A histidine near the end of the target chain sits among nonpolar residues, offering a binder both a ring to lean on and nitrogens for hydrogen bonding. The target is an ATP-dependent DNA helicase from Actinomycetes, possibly a single domain of it, and the binder is a 63-residue miniprotein. All structures and binding effects here are model predictions, and experiments might show otherwise.

Target sequence: MRKELTEILELVVADLGGAVREGQNRMVEETATALEDSSHLLIQAGTGTGKSIGYLVPLMEWSVRTGQRAAVSTATLALQRQIVGQDAPRVARAVSAVTGHEPHIALLKGWNNYVCLRKVHGGYPEDDALVSRAEGEYGASATGEEVMRLREWAAETETGDRDDLVPGVSERAWRQVSLSKPECVGVKCPLREVCFPVRARTEAAEADIVITNHAMLGVP

Starting binder: DDETEEIFEEIREFLKDGDFKNMPVLILFFGEDEEEFEEIEDIYKELFDDDDDEFEVIDFDDE

Co-folded model of the target and the binder:
């Protein structure tokens, strides 16, 4: 096993308060070997931080060493959130500490996973100001309350990502402030420079590792 | 579902237009269901419909 992989794995596991297990060394070694020999990998493993570290360590070291990029698709949104929010940042810091280069990780989601600022501000003429109309149509209903909360959140959010909204909202409310890519006016949108799904796509196009999930690719 | 299909086309086009089509290592992670695994493998083989002989499987025991 390469010296860098051993050092990175030890840093990551120490950061978690533990020690390297034999199974983790084997995962790292097998994944690293496969990355040198293959264009695509299917990894079958149980859930948990110990398993994700086993493939993230060699993947990120390989990426910074070779300059190559990869996409990672996960089975569930819960695993995706764990990887993006916890495991990947931890491994990236360790890779940076050992190699001097920090990999960039980006999350890729569908266009309708992001709030559309134009819909929130009533920039679609054929749809009345949807947030204002929802306030009138729904009044004190649960949906009206959700739409009003979405308006406030849209002004504060850094990502526009529905999955960052806590507590969540109903699909009915979310449709009032989102749209699919075919529904979007595209480059003609006056808010394109601050558009959340455009920013997410730009970041993903520049990242070393792009994380998505099977559901976004039409897989059950 | 039309919304799911639209999202799938969006992501497919992003991957096709980016550098991932030519060089990417796609790491797929899934559960223990063999039927689900076969469906996922077939879908990804169609998505990247060249050089299937470079597609490796790594199976770790979950102990």
């Amino acid at each position: 096993m390469r010296k860098e992989l051993t050092e990175i794995l030890e840093l990551v596991v120490a950061d978690l308060g533990g020690a390297v297990r034999e199974g983790q060394n084997r995962m790292v070694e097998e994944t690293a070997t496969a990355l040198e020999d293959s264009s695509h990998l299917l990894i079958q493993a149980g859930t948990g931080t110990g398993k994700s570290i086993g493939y993230l360590v060699p993947l990120m070291e390989w990426s910074v060493r070779t300059g190559q990029r990869a996409a990672v698709s996960t089975a569930t949104l819960a695993l995706q959130r764990q990887i993006v929010g916890q495991d990947a940042p931890r491994v990236a810091r360790a890779v940076s500490a050992v190699t001097g280069h920090e990999p960039h990780i980006a999350l890729l989601k569908g266009w309708n996973n992001y709030v559309c600022l134009r819909k929130v501000h009533g920039g679609y003429p054929e749809d009345d100001a949807l947030v204002s109309r929802a306030e009138g149509e729904y009044g004190a209903s649960a949906t009206g309350e959700e739409v009003m909360r979405l308006r406030e959140w849209a002004a504060e959010t850094e990502t526009g990502d529905r999955d960052d909204l806590v507590p969540g909202v109903s699909e009915r409310a979310w449709r009032q402030v989102s749209l699919s890519k075919p529904e979007c006016v595209g480059v003609k949108c006056p808010l394109r420079e601050v558009c959340f799904p455009v920013r997410a796509r730009t970041e993903a196009a520049e990242a070393d590792i792009v994380i998505t999930n099977h559901a976004m690719l039409g897989v059950p | 579902d039309d919304e799911t299909e639209e999202i799938f086309e969006e992501i497919r086009e992003f991957l096709k237009d980016g550098d991932f089509k030519n060089m990417p290592v796609l790491i797929l992670f899934f559960g223990e269901d063999e039927e689900e695994f076969e469906e996922i493998e077939d879908i990804y083989k169609e998505l990247f419909d060249d050089d299937d002989d470079e597609f490796e499987v790594i199976d770790f025991d979950d102990e």

The binder begins with two helices resting on the target and two strands hydrogen-bonded to its backbone. The histidine, target H214, meets binder L28, F29, I40 and Y44. Each variant is made from the best design so far, called the parent, and is compared with it.

The first variant, F to A at position 8 with Y to H at position 44, ranks about level with the parent, which is retained. In the first helix, F8 lies against target L217 and G218, which alanine only grazes. In the second, residue 44 trades hydrogen bonds to target S73 and H214 for one to target H40, perhaps offsetting part of the loss.

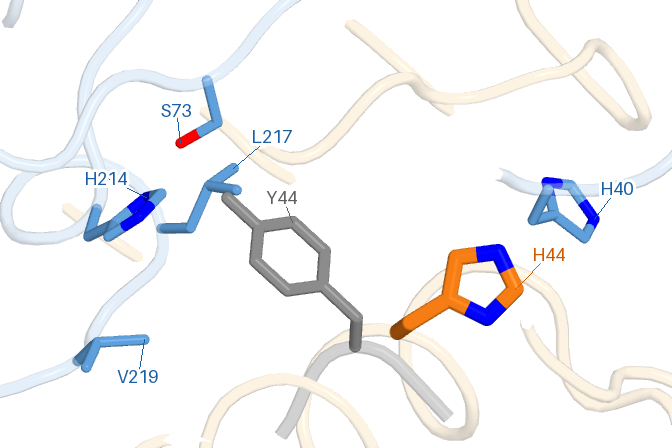
Y to H at position 44, with the old side chain gray, the new one orange, and target H40, S73, H214, L217 and V219 blue. In every panel, a dashed line is a polar contact in that particular model; the text goes by what most predictions agree on, which may be fewer bonds.

P to I at position 24 is strongly favored by the calculation and gives the new parent. Proline, in the first strand, hardly engages the target, whereas isoleucine rests on target H40 and hydrogen-bonds through its backbone to H40 and L41. Proline has no amide hydrogen and fits poorly within a sheet, so the gain probably reflects better strand pairing as well as packing.

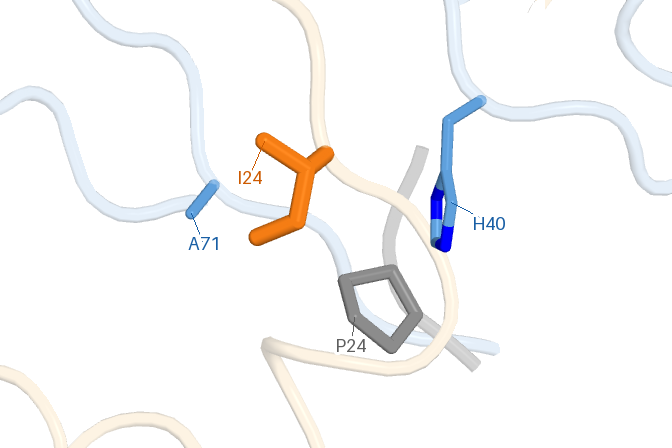
P to I at position 24, beside target H40 and A71.

E to R at position 10 with I to V at position 27 ranks far lower. The charge reversal in the first helix removes salt bridges to target K181 and R201. In the first strand, residue 27 leaves a pocket formed by target I43, Y55 and L79 and pairs with the backbone of L41 and I43 as the binder shifts. Either loss could account for the result.

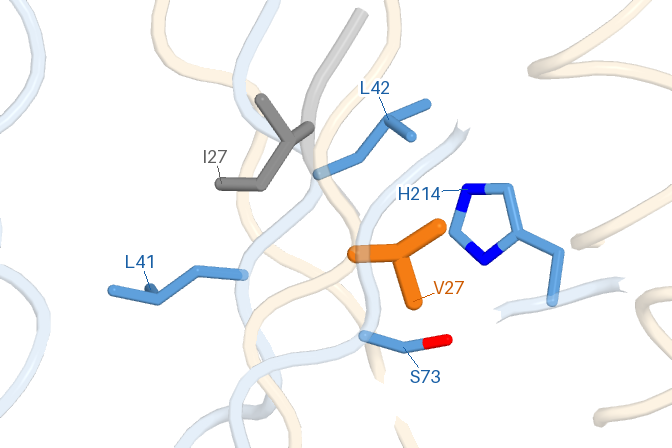
I to V at position 27, with target L41, L42, S73 and H214.

V to L at position 25 with F to Y at position 29 is predicted to be damaging. V25 fits among target L41, I43, L59 and V72 and pairs with A71 and S73, while F29, just beyond the strand, lies on target A75 and T76. Both replacements make only glancing contact, suggesting little room for extra length at one or both sites.

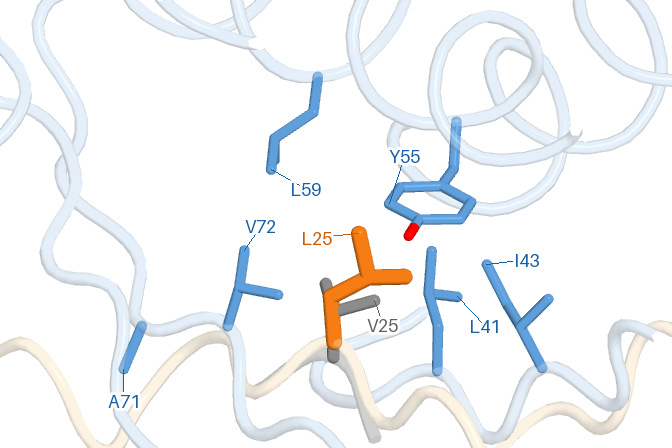
V to L at position 25, among target L41, I43, L59 and V72.

The calculation disfavors F to E at position 30 with I to G at position 58. Loop residue 30 gains contact with target T47. In the second strand, glycine keeps the backbone bonds to target L42 and Q44 but loses isoleucine's packing against target E30, and nearby binder F60 lets go of target A45, G54 and Y55. A flexible glycine may loosen this end of the strand.

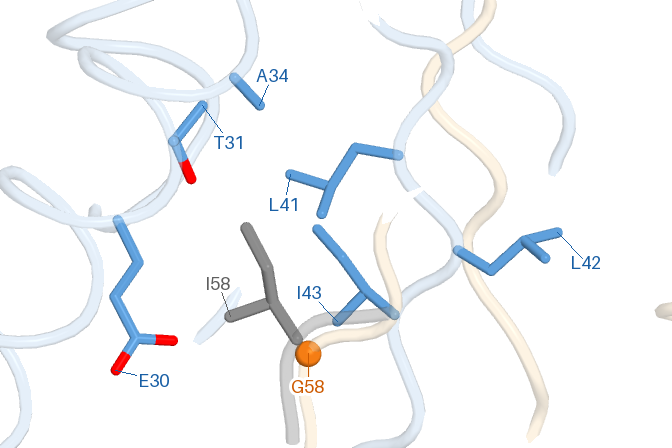
I to G at position 58, near target E30, T31 and A34.

L to I at position 28 with F to L at position 55 ranks lower. The binder moves, and residue 28 abandons its pairing with target I43 and A45 for the pocket that binder I27 fills in the parent, as though the strand had slipped by one residue. L55, in the second strand, still covers target H40 and L42, although its share of the effect is unknown.

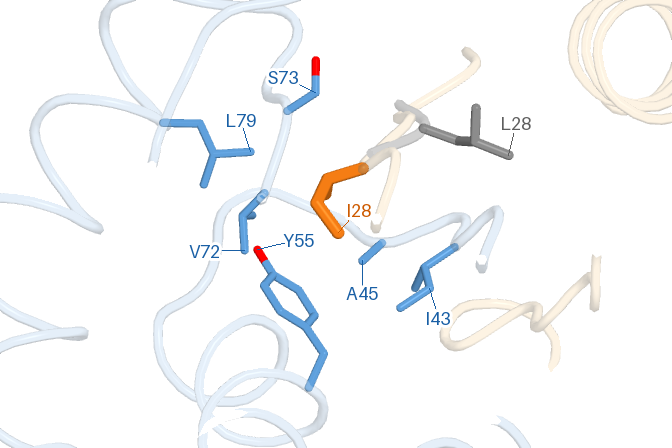
L to I at position 28, with target I43, Y55, V72 and L79.

F to I at position 29 with I to V at position 58 is strongly disfavored by the calculation. The substitutions trim side chains that meet target A75 and T76, and target E30, respectively. The binder cannot be placed reliably, so there are no new contacts to interpret.

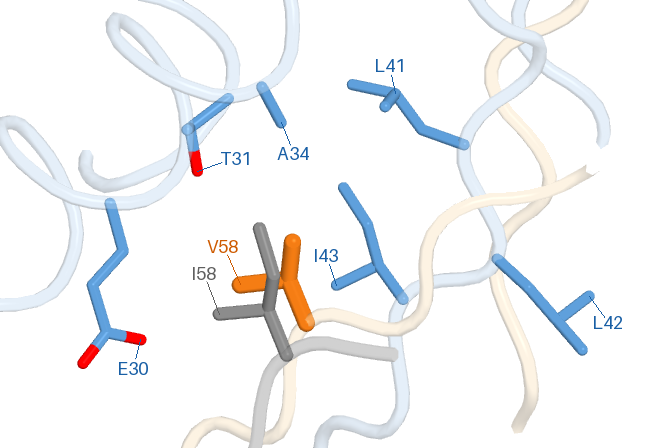
I to V at position 58, near target E30, T31 and A34.

I to F at position 27 with E to V at position 56 is predicted to be damaging. Valine removes a negative charge close to target D37 and preserves the second strand's pairing, which looks harmless. F27, however, lies on target L42, outside isoleucine's pocket, and lacks the backbone bonds to target S73 and H214. The ring may be the wrong shape for that space.

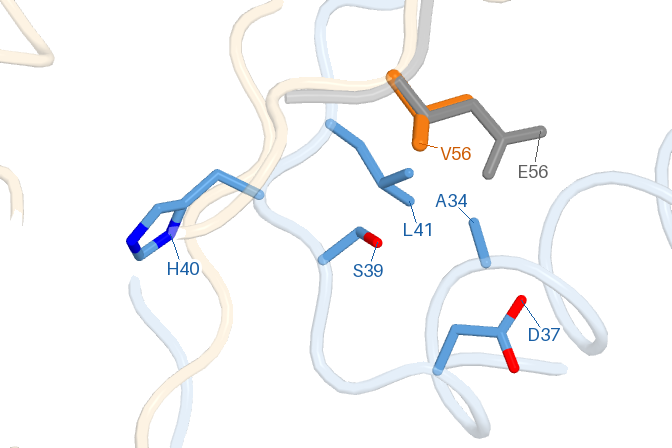
E to V at position 56, beside target A34, D37 and S39.

F to P at position 20 with L to V at position 26 ranks far lower. In the parent, loop residue F20 nestles against target R69, A70, I209 and V210, and strand residue L26 touches target L42 and H214. No dependable arrangement emerges for this complex, and the variant alone cannot separate the two substitutions.

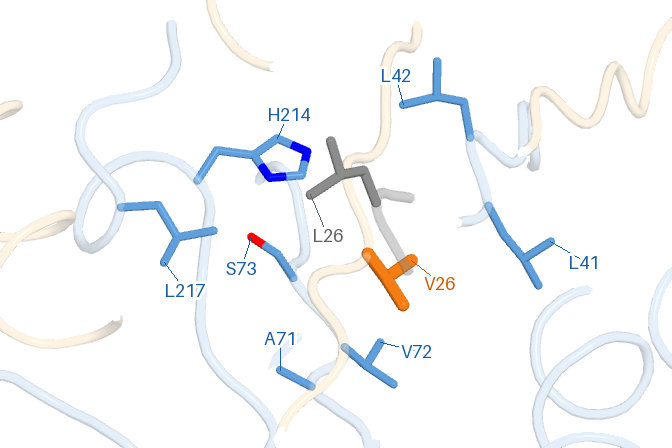
L to V at position 26, with target L41, L42 and H214.

G to F at position 18 is predicted to be highly damaging. Glycine ends the first helix with a backbone hydrogen bond to target R69. The new ring instead settles on target L108, A204 and A205, the patch that binder F14 covers in the starting design. The binder shifts, and its F8 and E10 lose packing, so the added ring seems to pull the helix out of place.

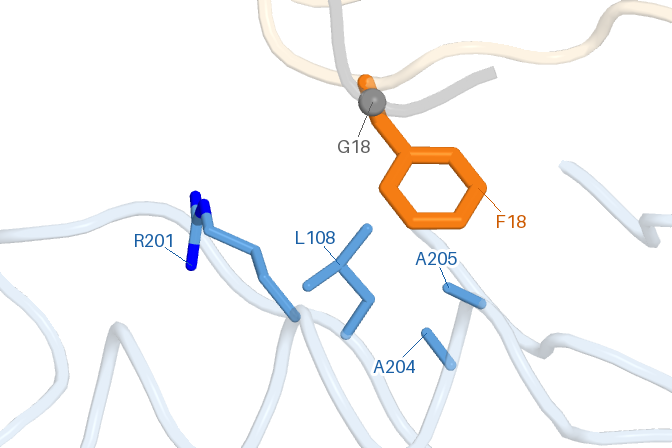
G to F at position 18, with target L108, R201, A204 and A205.

Y to H at position 44, now on its own, ranks far lower. Neither side chain holds a steady target contact in this background, so local contacts do not explain the result. Elsewhere, binder F8 loses target M216 and G218, and binder L15 loses target L108, hinting at an indirect effect on the first helix.

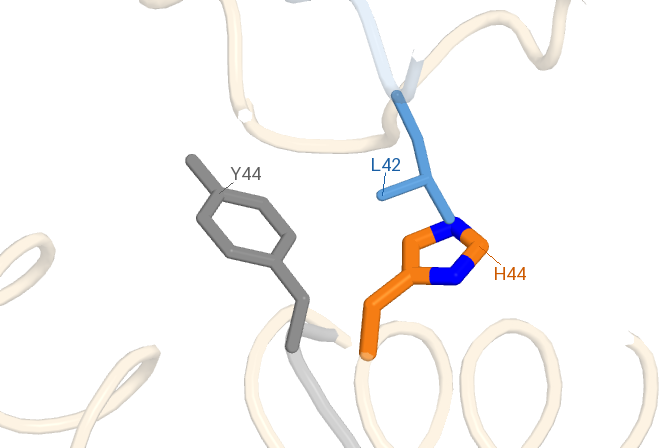
Y to H at position 44, shown with target L42.

E to P at position 54 is disfavored by the calculation. Both residues pair with the backbone of target H40 at the start of the second strand, and the visible loss is a distant one, between binder D61 and target A45. Proline may strain the strand, but the contacts offer little explanation.

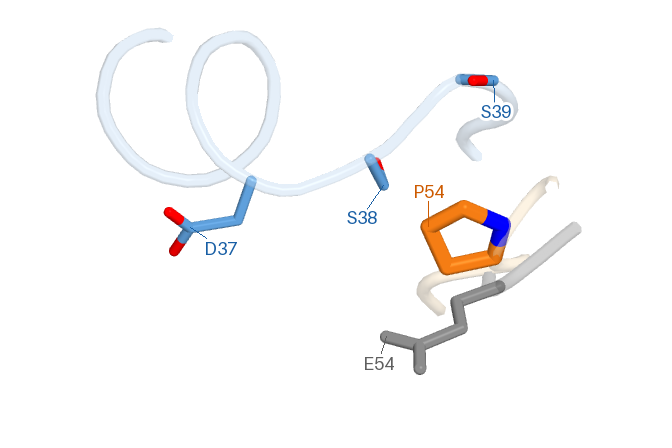
E to P at position 54, near target D37, S38 and S39.

L to V at position 26 with F to E at position 30 is predicted to be advantageous, and both substitutions pass into the new parent. Valine gives up contact with target H214 but still touches L42 and pairs with L41 and I43. Residue 30 only brushes target Q44 before and after. Binder F20 gains a backbone bond to target A71, and binder Y44 now presses on target S73. Valine's preference for strands may help, as may a polar residue at a little-used loop position, but neither is tested alone.

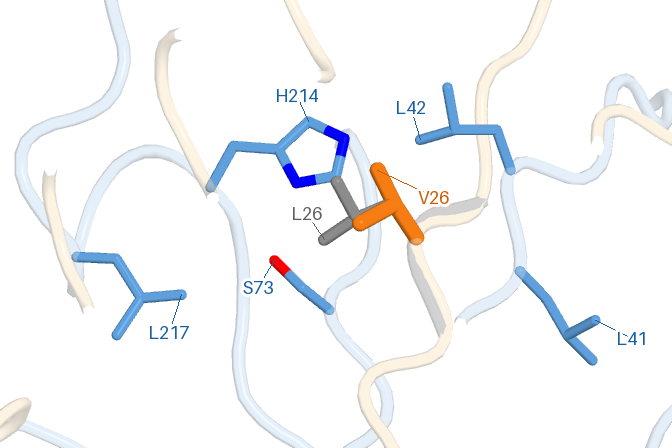
L to V at position 26, beside target L41, L42, S73 and H214.

G to F at position 18, applied to this parent, is strongly disfavored by the calculation. The backbone bond to target R69 survives and the ring reaches A205, yet binder I11 loses target G110 and M216, and binder F20 loses its bond to target A71. The cost of bulk here again appears to fall on the surrounding helix and loop.

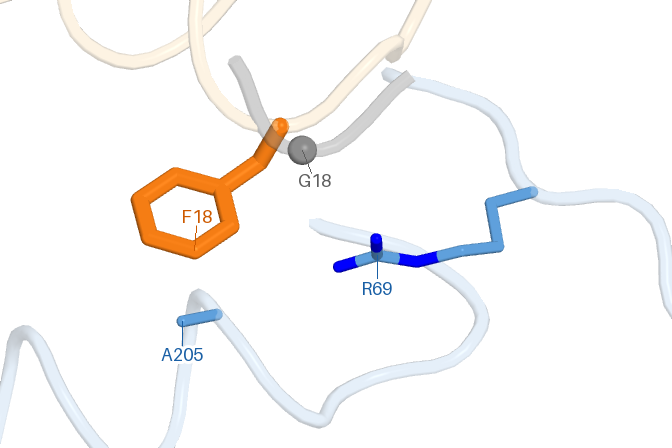
G to F at position 18, with target R69 and A205.

F to P at position 20 with V to L at position 25 ranks far lower. Proline keeps none of the ring's steady contacts around target I209 and V210. The binder shifts, and L25 leaves target L59 and V72 to take up the bonds to target H40 and L41 formerly made by binder I24. A lost anchor and a slipped strand may both contribute.

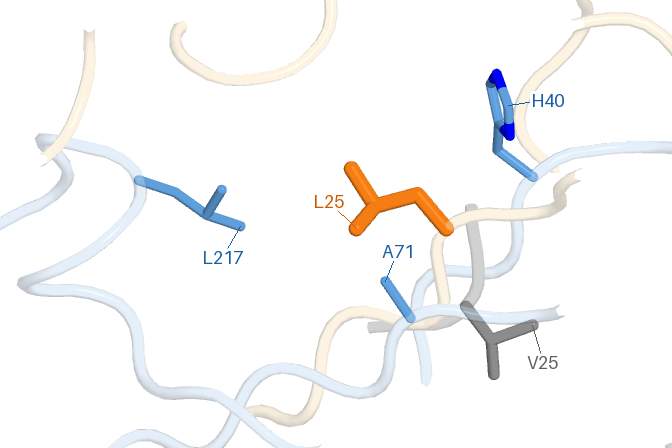
V to L at position 25, with target H40, A71 and L217.

G to F at position 18 with Y to H at position 44 is predicted to be highly damaging. F18 takes the patch at target L108, A204 and A205, the binder moves, and its F8 comes away from target M216, L217 and G218. Residue 44 gives up its hydrogen bonds to target S73 and H214 and leans on target H40. New salt bridges from binder D17 to target K181 and R201 apparently cannot compensate.

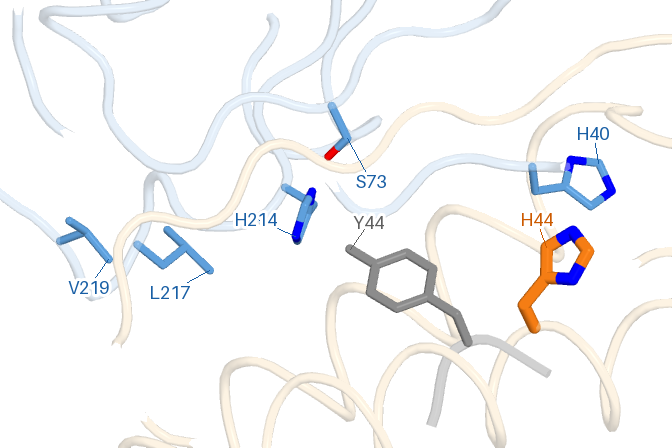
Y to H at position 44, among target H40, S73, H214, L217 and V219.

The calculation strongly disfavors F to Y at position 29 with F to L at position 55. F29 sits against target T47, A75, T76 and L79, whereas tyrosine turns toward Q44 and A45, possibly because its hydroxyl is hard to accommodate. L55 keeps contact with target H40 and L42, but the first strand changes backbone partners and binder I11 loses packing. The two substitutions' effects cannot be separated.

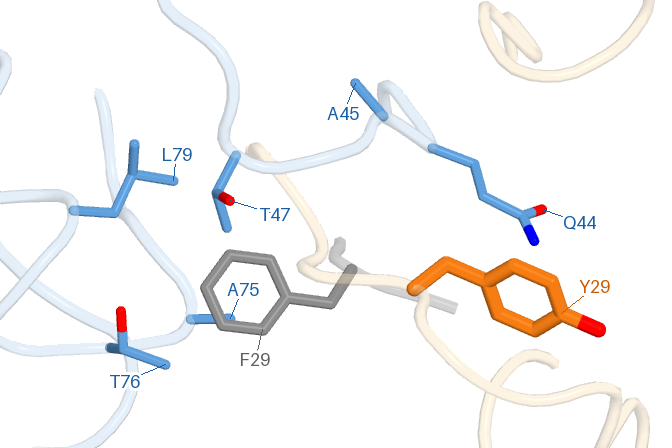
F to Y at position 29, with target Q44, A45, T47, A75, T76 and L79.

The best design overall carries P to I at position 24, L to V at position 26 and F to E at position 30. It ranks far higher than the starting binder, and its interface is predicted with confidence.

Final binder: DDETEEIFEEIREFLKDGDFKNMIVVILFEGEDEEEFEEIEDIYKELFDDDDDEFEVIDFDDE

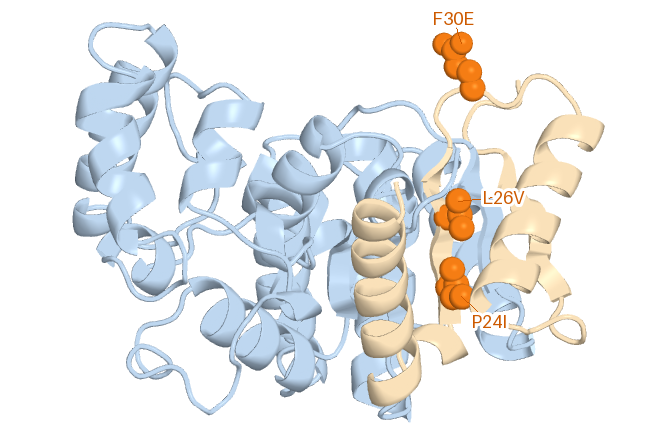
The final complex, with the target pale blue, the binder pale orange and the side chains that differ from the start as orange spheres.

For this target, the predictions favor a binder that extends its sheet through regular backbone pairing, from binder positions 23 to 28 and 54 to 60. The clearest gain comes from isoleucine in place of proline at 24, which begins a run of beta-branched nonpolar residues: I24, V25, V26 and I27. Phenylalanines at 20 and 29 flank that strand, and F55, I58 and F60 pack along the other, although the evidence for most of these comes from paired substitutions or contacts alone. Position 30 accepts glutamate.

On the binder's helices, the favored design offers a nonpolar face of I7, F8, I11 and F14, an acid at 10 facing target K181 and R201, glycine at 18, and tyrosine at 44 reaching target S73 and H214. The predictions argue against proline in the strands and a bulky ring at 18 and, less directly, against proline at 20, glycine at 58 and resized side chains at 25, 27 and 29. New contacts appear to be worth little when they displace a strand or helix that is already well seated.